# Antibody loop edits against a bacterial DUF5615 domain-containing protein

Target, a bacterial DUF5615 domain-containing protein (residues unprefixed): MRYLIDAQLPYMLAEVLKSKGYVVIYTDDLPEKDETSDTFIRQVSMRENRIVITKDSDFLDSYLLFGQPPRLLLVTTGNIKNRQLLDLFRNNIAMIDELFLVHAFIELTNNDYIVHE

Starting Fv (heavy chain H: and light chain L:, each numbered sequentially): VH: QVQLVESGGGVVRPGRSLRLSCAASGFTFSKYQMNWVRQAPGKGLEWVAYIIGLTGTKYYRDSVKGRFTISRDDSKNTLYLQMNSLRTEDTAVYYCARKLYVKVGRGYFTAGMDVWGLGTTVTVSS VL: DIVMTQSPLSLSVTPGEPASISCRSSQSLLNFNGNNRLDWYLQKPGHSPQLLIYLASNRASGVPDRFSGSGSGTEYTLKISRVEAEDVGVYYCMQSSQTKYTFGQGTKLEIK

The predicted pose of the binder on its target:
């Protein structure tokens, strides 16, 4: 699958996913870099059919209201160490990626993932 | 059977408060966007407020913002509208309405208001 | 706010004949995901509103196929291919293309 990672998540997450063979853009890789607006992130996700990975519930609101992004991985782990966050992704992303073949909204918690849609 | 039942309407003087309730049944209430829509006597429909499922984010029409508060208690399957500083212009039938979720491709998002209650009447008069 | 303008405001139709109601918006209702965020509702006399059409052209569950919606951008049309007595009431369009929703003023349909 193709992913877009919101800058509220650590840049090393993009490297972990790329190392596993996924196609990934981190928001700092976009023309506006760290000033990339949420509106622009939603537009890129639609245009390039990318799954947005974010902690920001404003993206969940936009998904629910407008279907923007078309697919969402919401991270609700809170303020955990980057290493712990990266390990959650290392352990779960392969299954989550396969679930995105037929689902549109998945939540990653400290302990598990939840398929919403 | 999916059902919405409003209550709490009444006759009050300007400046007073009322709290409307909407009891929901037959669906997973916590996942749905819920709306209040009103209709003044002899007039058309007017959207008042909604609250998003899961996140609880709230939106209001400008004329009620700061006076009305929409809320939900997902454990009781109940939607609320707290109406403070009521004005004569707030006189209407108030409907509770559920916003439909639709699947388009692999995505789910809200569409039309597919289930409506019967309404509860609010009259604000001196 | 997006202004929704319906025409006509009232129409009288012979049973079995077609009817057409238009709705214009002050701004495009087309979202980036390709959806036209326009719904149609019917309020029968003495009843709550009921959903007829969502996202411009999709019939809600249980709505007869004589109802159809079309349009894009700023212009939308509800058509009834053969009007029946049960179709009497007030028809409303509503936009949900922004966070604040607005209804049209309504179109009253009567039987001649």
């Amino acid at each position: 699958m193709r992913y877009l990672i919101d800058a509220q998540l650590p840049y090393m997450l993009a490297e972990v996913l790329k190392s596993k063979g996924y196609v990934v853009i981190y928001t700092d890789d976009l023309p506006e870099k760290d000033e990339t607006s949420d509106t622009f992130i939603r537009q890129v996700s639609m245009r390039e059919n990318r799954i947005v990975i974010t902690k920001d519930s404003d993206f969940l609101d936009s998904y629910l209201l407008f279907g923007q992004p078309p697919r969402l991985l919401l991270v609700t782990t809170g303020n955990i160490k980057n290493r712990q966050l990266l390990d959650l992704f290392r352990n779960n992303i392969a299954m989550i990626d396969e679930l995105f073949l037929v689902h549109a909204f998945i939540e990653l918690t400290n302990n598990d993932y939840i398929v919403h849609e | 059977q999916v059902q919405l039942v409003e209550s709490g309407g009444g006759v009050v003087r300007p400046g007073r408060s009322l709290r409307l309730s909407c009891a929901a049944s037959g669906f997973t209430f916590s996942k749905y966007q819920m709306n209040w829509v009103r209709q003044a006597p002899g007039k058309g429909l007017e959207w008042v407020a909604y609250i998003i499922g899961l996140t609880g984010t709230k939106y209001y029409r400008d004329s009620v913002k700061g006076r009305f508060t929409i809320s939900r208690d997902d454990s009781k399957n109940t939607l609320y509208l707290q109406m403070n500083s009521l004005r004569t212009e707030d006189t209407a039938v108030y409907y509770c309405a559920r916003k439909l979720y639709v699947k388009v491709g692999r995505g789910y998002f809200t569409a039309g208001m597919d289930v409506w209650g019967l309404g509860t009447t609010v009259t604000v008069s001196s | 706010d997006i202004v929704m303008t319906q025409s006509p405001l009232s129409l009288s139709v012979t049973p079995g004949e077609p009817a057409s109601i238009s709705c214009r918006s002050s701004q495009s209702l087309l979202n980036f995901n390709g959806n036209n965020r326009l719904d149609w509702y019917l309020q029968k006399p003495g009843h709550s509103p009921q959903l007829l059409i969502y996202l411009a052209s999709n019939r809600a569950s249980g709505v007869p196929d004589r109802f159809s919606g079309s349009g894009s951008g700023t212009e939308y049309t509800l058509k009834i291919s053969r009007v029946e007595a049960e179709d009497v009431g007030v028809y409303y369009c509503m936009q949900s293309s922004q966070t604040k929703y607005t209804f049209g003023q309504g179109t009253k349909l009567e039987i001649k």

Every structure and effect on binding described here came from computation rather than experiment.

## The loops around the target's Leu65 helix

The first variant was H:Leu54Ile + H:Thr55Asp + L:Tyr101Gly. H:Thr55 had rested against Leu60 and hydrogen-bonded to Asp61, while H:Leu54 grazed Phe105 and L:Tyr101 grazed Leu65. On this prediction, the edits made binding far weaker. No reliable pose emerged. Placing a carboxylate beside Asp61 may have caused repulsion, although that edit was not tested alone.

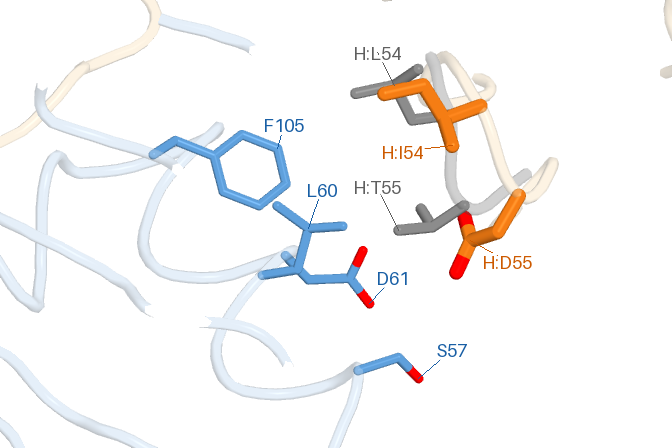
H:Thr55Asp and H:Leu54Ile overlaid on the parent pose, with old side chains gray, new ones orange, and target residues including Leu60, Asp61 and Phe105 blue. In every panel, a dashed line is a polar contact in that particular model; the text counts only contacts that most of the models share.

H:Gly107Tyr + L:Ser96Arg enlarged two small residues: the glycine had brushed Tyr63 and Ala104, and the serine Phe66. The predicted outcome was a steep decline in binding. The complex could not be placed with confidence, perhaps because one or both side chains lacked room.

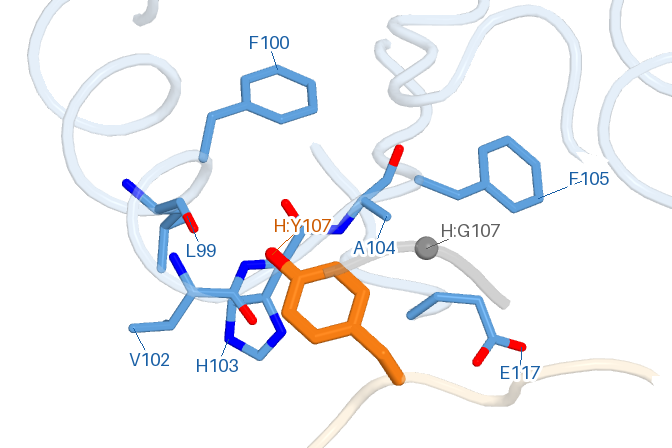
H:Gly107Tyr overlaid on the parent pose near target His103, Ala104 and Phe105.

H:Ile52Asn + H:Thr110Ile + L:Phe32Gln altered three loops. H:Ile52 had contacted Asp61, Leu64 and Leu65, H:Thr110 had hydrogen-bonded to the backbone of both leucines, and L:Phe32 had lain against Gln43 and Gln68. Much weaker binding was computed, with no dependable pose. A polar asparagine plausibly suited the leucines poorly, but the effects were inseparable.

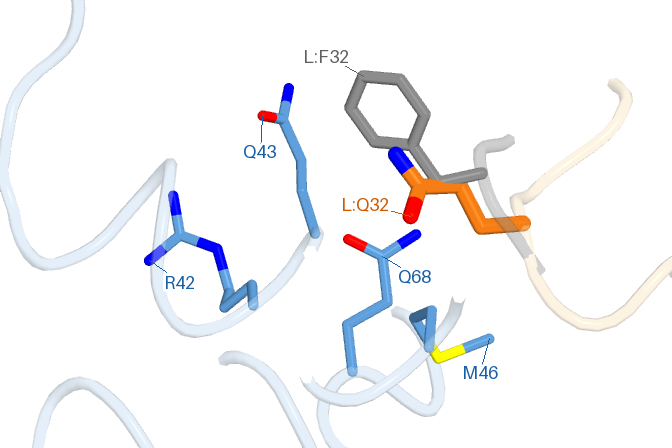
L:Phe32Gln with target Gln43, Met46 and Gln68.

L:Tyr101Arg replaced a ring that only skimmed Leu65. It likely made the antibody a far looser binder than the parent sequence. No trustworthy pose remained. Both variants lacking this tyrosine fared badly, suggesting that it might support the surrounding loops.

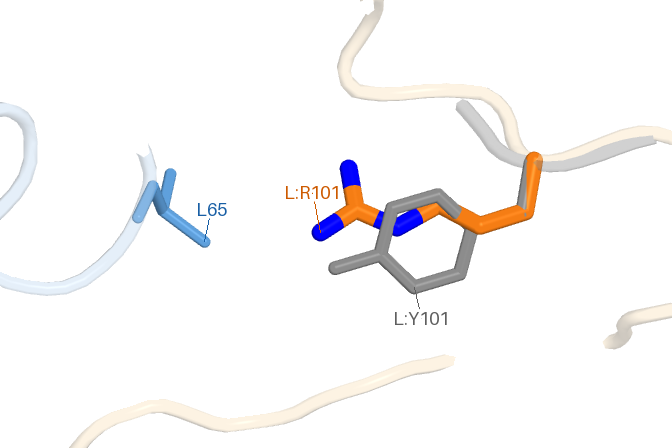
L:Tyr101Arg overlaid on the parent pose beside target Leu65.

## CDR-H3 and CDR-L1 at the end of the helix

H:Phe109Gly + H:Thr110Phe removed a ring from Phe66 and Gly67 and put one in place of the threonine bonded to the Leu64 and Leu65 backbone. In this variant, the modelled hold on the target was stronger, and it became the parent sequence. H:Phe110 kept the main-chain hydrogen bond to Leu64 and also packed against that residue. H:Gly109 hardly reached Leu64, and H:Ile52 lost its packing there. The new hydrophobic contact may have outweighed the losses, though neither edit was isolated.

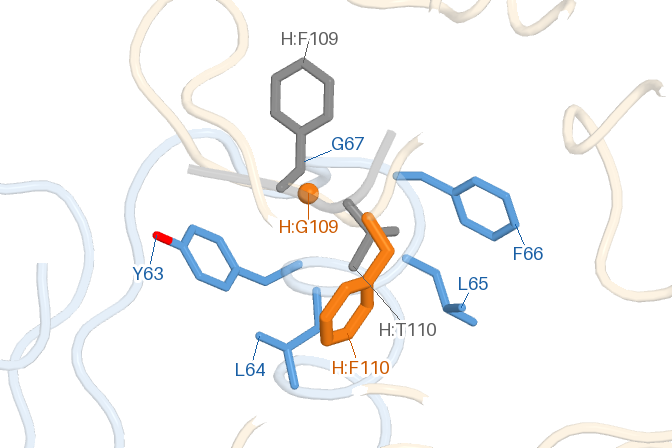
H:Thr110Phe and H:Phe109Gly along target Tyr63 to Gly67.

H:Gly109Leu + H:Phe110Asn changed the same pair, both then touching Leu64. On this prediction, binding was about the same, and the parent sequence stayed. H:Leu109 found no steady contact, while H:Asn110 hydrogen-bonded to the Leu65 backbone. That polar interaction may have compensated for the missing ring.

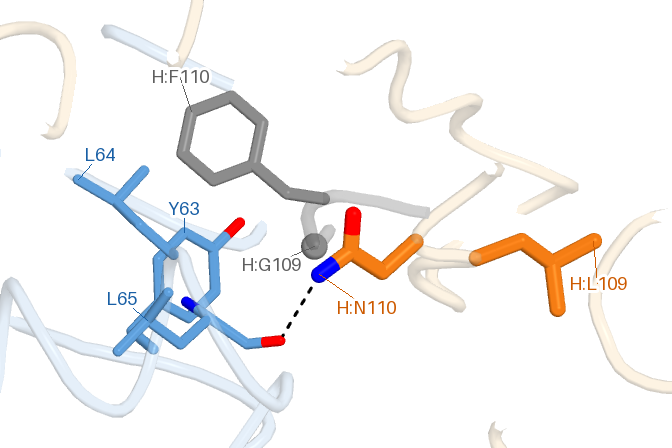
H:Phe110Asn and H:Gly109Leu with target Tyr63, Leu64 and Leu65.

L:Phe32His + L:Asn33Trp replaced two neighbours of Met46. The phenylalanine had also touched Gln43 and Gln68, and the asparagine had hydrogen-bonded to the Phe66 backbone. The outcome was a large drop in predicted binding, without a credible pose. Tryptophan may have been too bulky to preserve that bond, although the histidine could also have contributed.

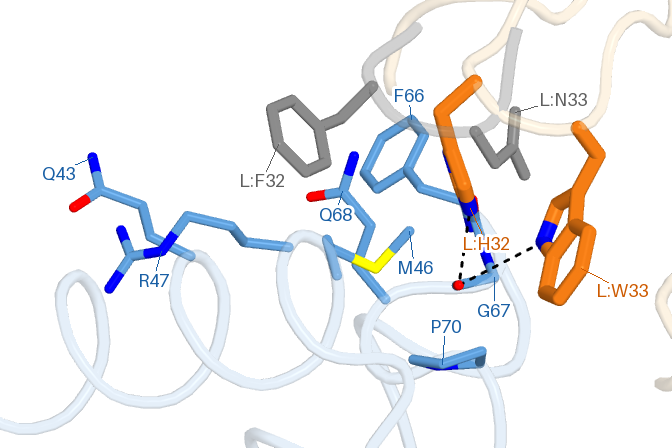
L:Phe32His and L:Asn33Trp near target Met46, Phe66 and Gln68.

Next came H:Gly107Thr + H:Gly109Phe + L:Phe32Asp. H:Gly107 had lightly touched Tyr63, Pro70 and Ala104, H:Gly109 had grazed Leu64, and L:Phe32 had covered Gln43, Met46 and Gln68. Tighter binding was computed, and all three edits were carried forward.

H:Thr107 packed against Gly67 and Pro70 and hydrogen-bonded to the Pro70 backbone, a dual role suited to its methyl and hydroxyl groups. H:Phe109 again met Phe66 and Gly67, while L:Asp32 retained only Met46. Elsewhere, H:Lys31 formed a salt bridge with Glu117 and H:Ile52 regained Leu64, but L:Asn31 lost hydrogen bonds to Phe66 and Gln68. Fuller CDR-H3 packing was a plausible source of the gain.

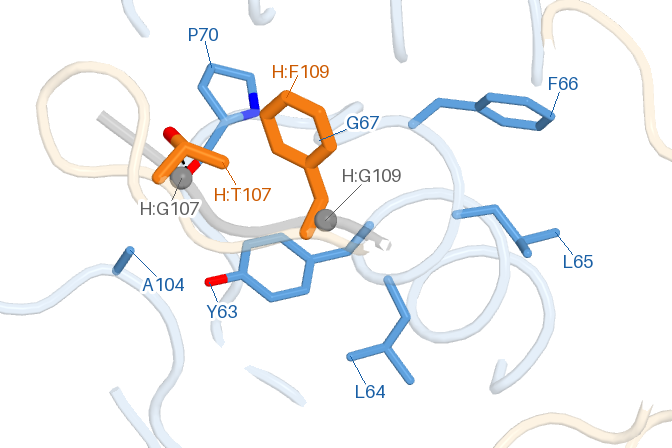
H:Gly107Thr and H:Gly109Phe with target Phe66, Gly67 and Pro70.

H:Thr107Ile + L:Asn31Leu replaced the threonine bonded to Pro70 and an asparagine that skimmed Phe66 and Gln68. The pair likely made the antibody neither tighter nor looser, and was not kept. H:Ile107 contacted Tyr63 and Pro70 without the hydrogen bond, and L:Leu31 settled against Phe66. A loss at one site may have cancelled a gain at the other.

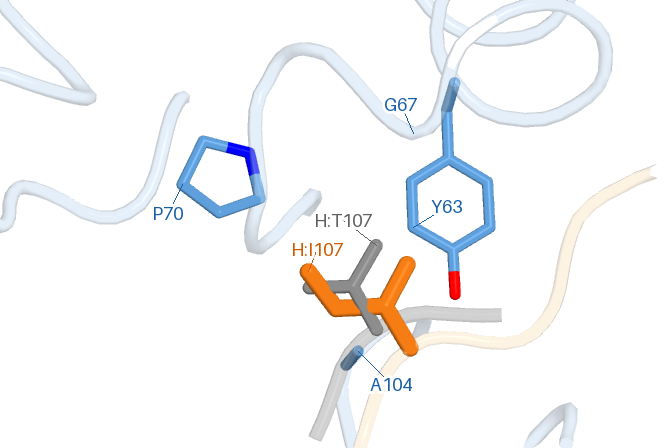
H:Thr107Ile among target Tyr63, Gly67, Pro70 and Ala104.

H:Leu54Arg + H:Thr107Ile + H:Phe109Ile changed residues lying respectively on Leu64, on Gly67 and Pro70, and on Phe66 and Gly67. In this variant, the predicted hold was far weaker. The pose shifted and the Glu117 salt bridge disappeared. H:Arg54 scarcely reached His116, H:Ile107 packed without a hydrogen bond, and H:Ile109 made only glancing contacts. Several losses probably added together.

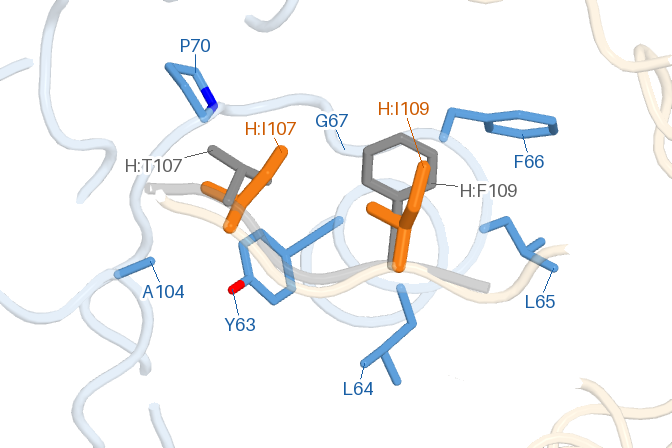
H:Thr107Ile and H:Phe109Ile with target Tyr63, Phe66, Gly67 and Pro70.

## The surface from Asp61 to Gln68

H:Thr57Lys + L:Asn33Leu replaced two hydrogen-bonding residues, the first paired with Asp61 and the second with the Phe66 and Gly67 backbone. On this prediction, the edits weakened binding. H:Lys57 gained a salt bridge to Asp58, and L:Leu33 lay against Met46, Gly67 and Gln68. These contacts apparently did not repay the lost hydrogen bonds.

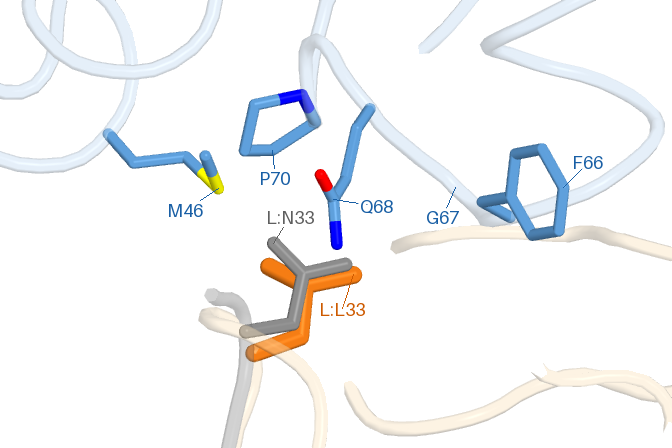
L:Asn33Leu near target Met46, Phe66, Gly67 and Gln68.

L:Thr99His changed a CDR-L3 residue resting on Phe66. The computed outcome was a decline in binding. Histidine still reached Phe66, but H:Ile52 lost its packing on Leu64. The larger side chain may have nudged the interface, though the contacts gave no clear explanation.

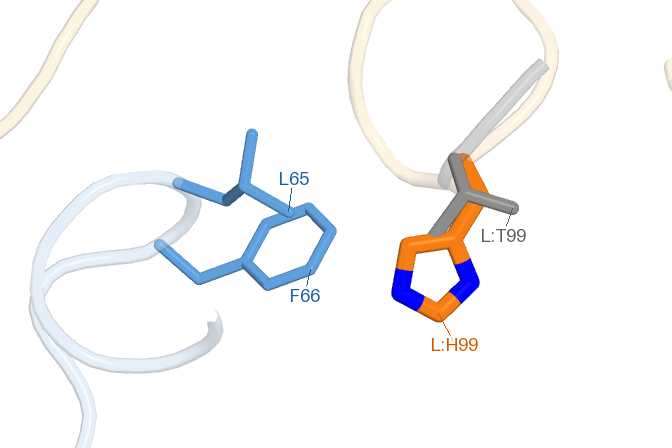
L:Thr99His beside target Leu65 and Phe66.

H:Tyr50Phe + H:Phe109Pro edited one ring lying on Leu65 and another on Phe66 and Gly67. The calculation gave weaker binding. H:Phe50 kept its contact, whereas H:Pro109 merely brushed Tyr63 and Leu64. The Glu117 salt bridge and the bond from H:Arg106 to the Leu101 backbone were also lost. Proline may have distorted CDR-H3, although a role for the tyrosine hydroxyl was not excluded.

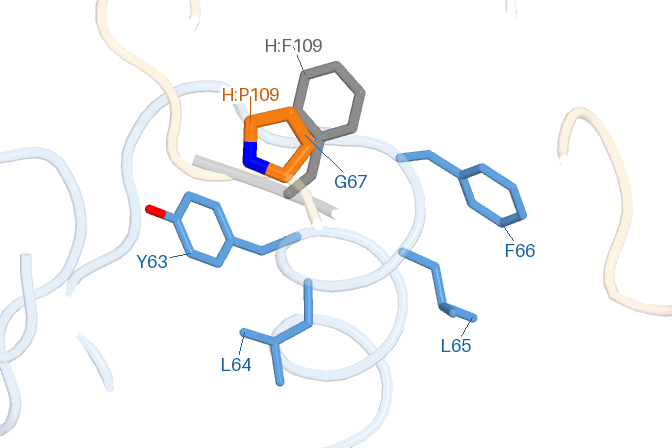
H:Phe109Pro along target Tyr63 to Gly67.

H:Gln33Phe replaced a CDR-H1 residue in marginal contact with Leu65. It likely made the antibody a much looser binder than the parent sequence. With no reliable pose, crowding by the rigid ring was only a possible explanation.

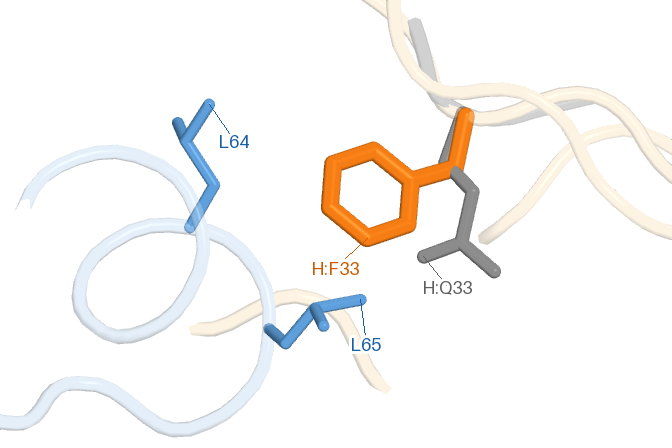
H:Gln33Phe overlaid on the parent pose near target Leu64 and Leu65.

H:Tyr50Ile exchanged the ring against Leu65 for a branched aliphatic side chain. In this variant, the expected hold was far weaker, and the complex could not be modelled confidently. Hydrophobicity alone seemed insufficient; the reach or flat face of the ring probably mattered.

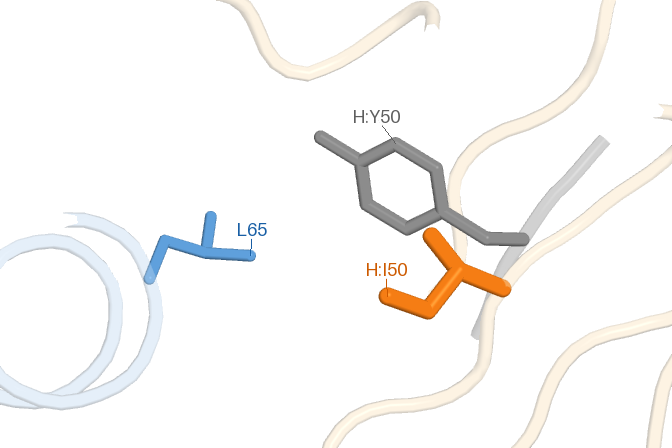
H:Tyr50Ile beside target Leu65.

In L:Asn31Gln + L:Asn33Ile, the first asparagine had skimmed Phe66 and Gln68, and the second had bonded to the Phe66 and Gly67 backbone. On this prediction, binding was essentially no different, so the parent sequence remained. L:Gln31 stayed peripheral, while L:Ile33 packed against Gly67 and Gln68. New main-chain hydrogen bonds from L:Asp32 and L:Ile33 to Gln68 may have offset those lost.

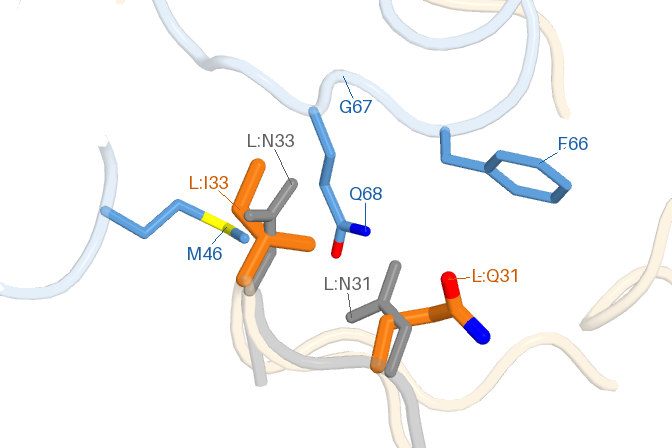
L:Asn33Ile and L:Asn31Gln with target Phe66, Gly67 and Gln68.

L:Asn31Leu alone replaced the asparagine at the fringe of Phe66 and Gln68. The predicted outcome was an improvement, and the edit was kept. Leucine packed against both residues, H:Phe109 gained Leu64, and the L:Asn33 main chain bonded to Gln68, although L:Thr99 lost its packing on Phe66. A nonpolar side chain probably complemented the Phe66 ring better than an amide. The result also suggested that H:Thr107Ile had masked this benefit when the two were paired.

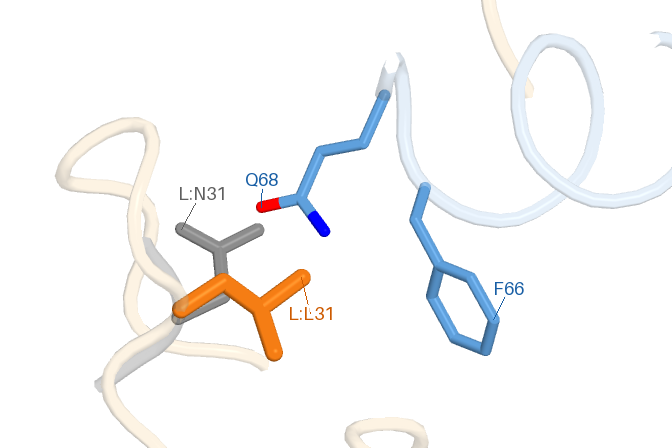
L:Asn31Leu with target Phe66 and Gln68.

## The whole interface

The best design carried H:Gly107Thr + H:Thr110Phe + L:Asn31Leu + L:Phe32Asp, with H:Phe109 restored, and was predicted to bind far better than the start.

Its sequence: VH: QVQLVESGGGVVRPGRSLRLSCAASGFTFSKYQMNWVRQAPGKGLEWVAYIIGLTGTKYYRDSVKGRFTISRDDSKNTLYLQMNSLRTEDTAVYYCARKLYVKVGRTYFFAGMDVWGLGTTVTVSS VL: DIVMTQSPLSLSVTPGEPASISCRSSQSLLLDNGNNRLDWYLQKPGHSPQLLIYLASNRASGVPDRFSGSGSGTEYTLKISRVEAEDVGVYYCMQSSQTKYTFGQGTKLEIK

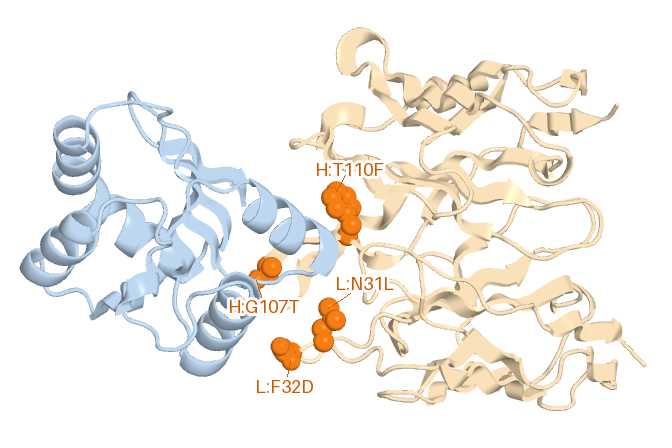
The final complex, with the target pale blue, the binder pale orange, and side chains differing from the start as orange spheres.

The predictions favored hydrophobic cover over the target's Leu64, Leu65 and Phe66: aromatic rings at H:50, H:109 and H:110, and aliphatic side chains at H:52 and L:31. The evidence for H:52, H:109 and H:110 came only from combined edits, and a Leu–Asn pair at the latter two matched Gly–Phe.

Around that patch, they favored compact hydrogen-bonding residues: H:Thr55 and H:Thr57 at Asp61, H:Thr107 at the Pro70 backbone, and L:Asn33 at the Phe66 backbone, although isoleucine was tolerated at L:33 in one combination. The best model also paired L:Arg37 with the Leu65 backbone and H:Lys31 with Glu117.

The predictions argued against isoleucine at H:50, replacing L:Tyr101, and introducing rings at H:33 or L:99. Less directly, they disfavored an acid at H:55, proline at H:109, and large aromatics at H:107 or L:33. Even residues with little target contact could not be assumed safe to edit.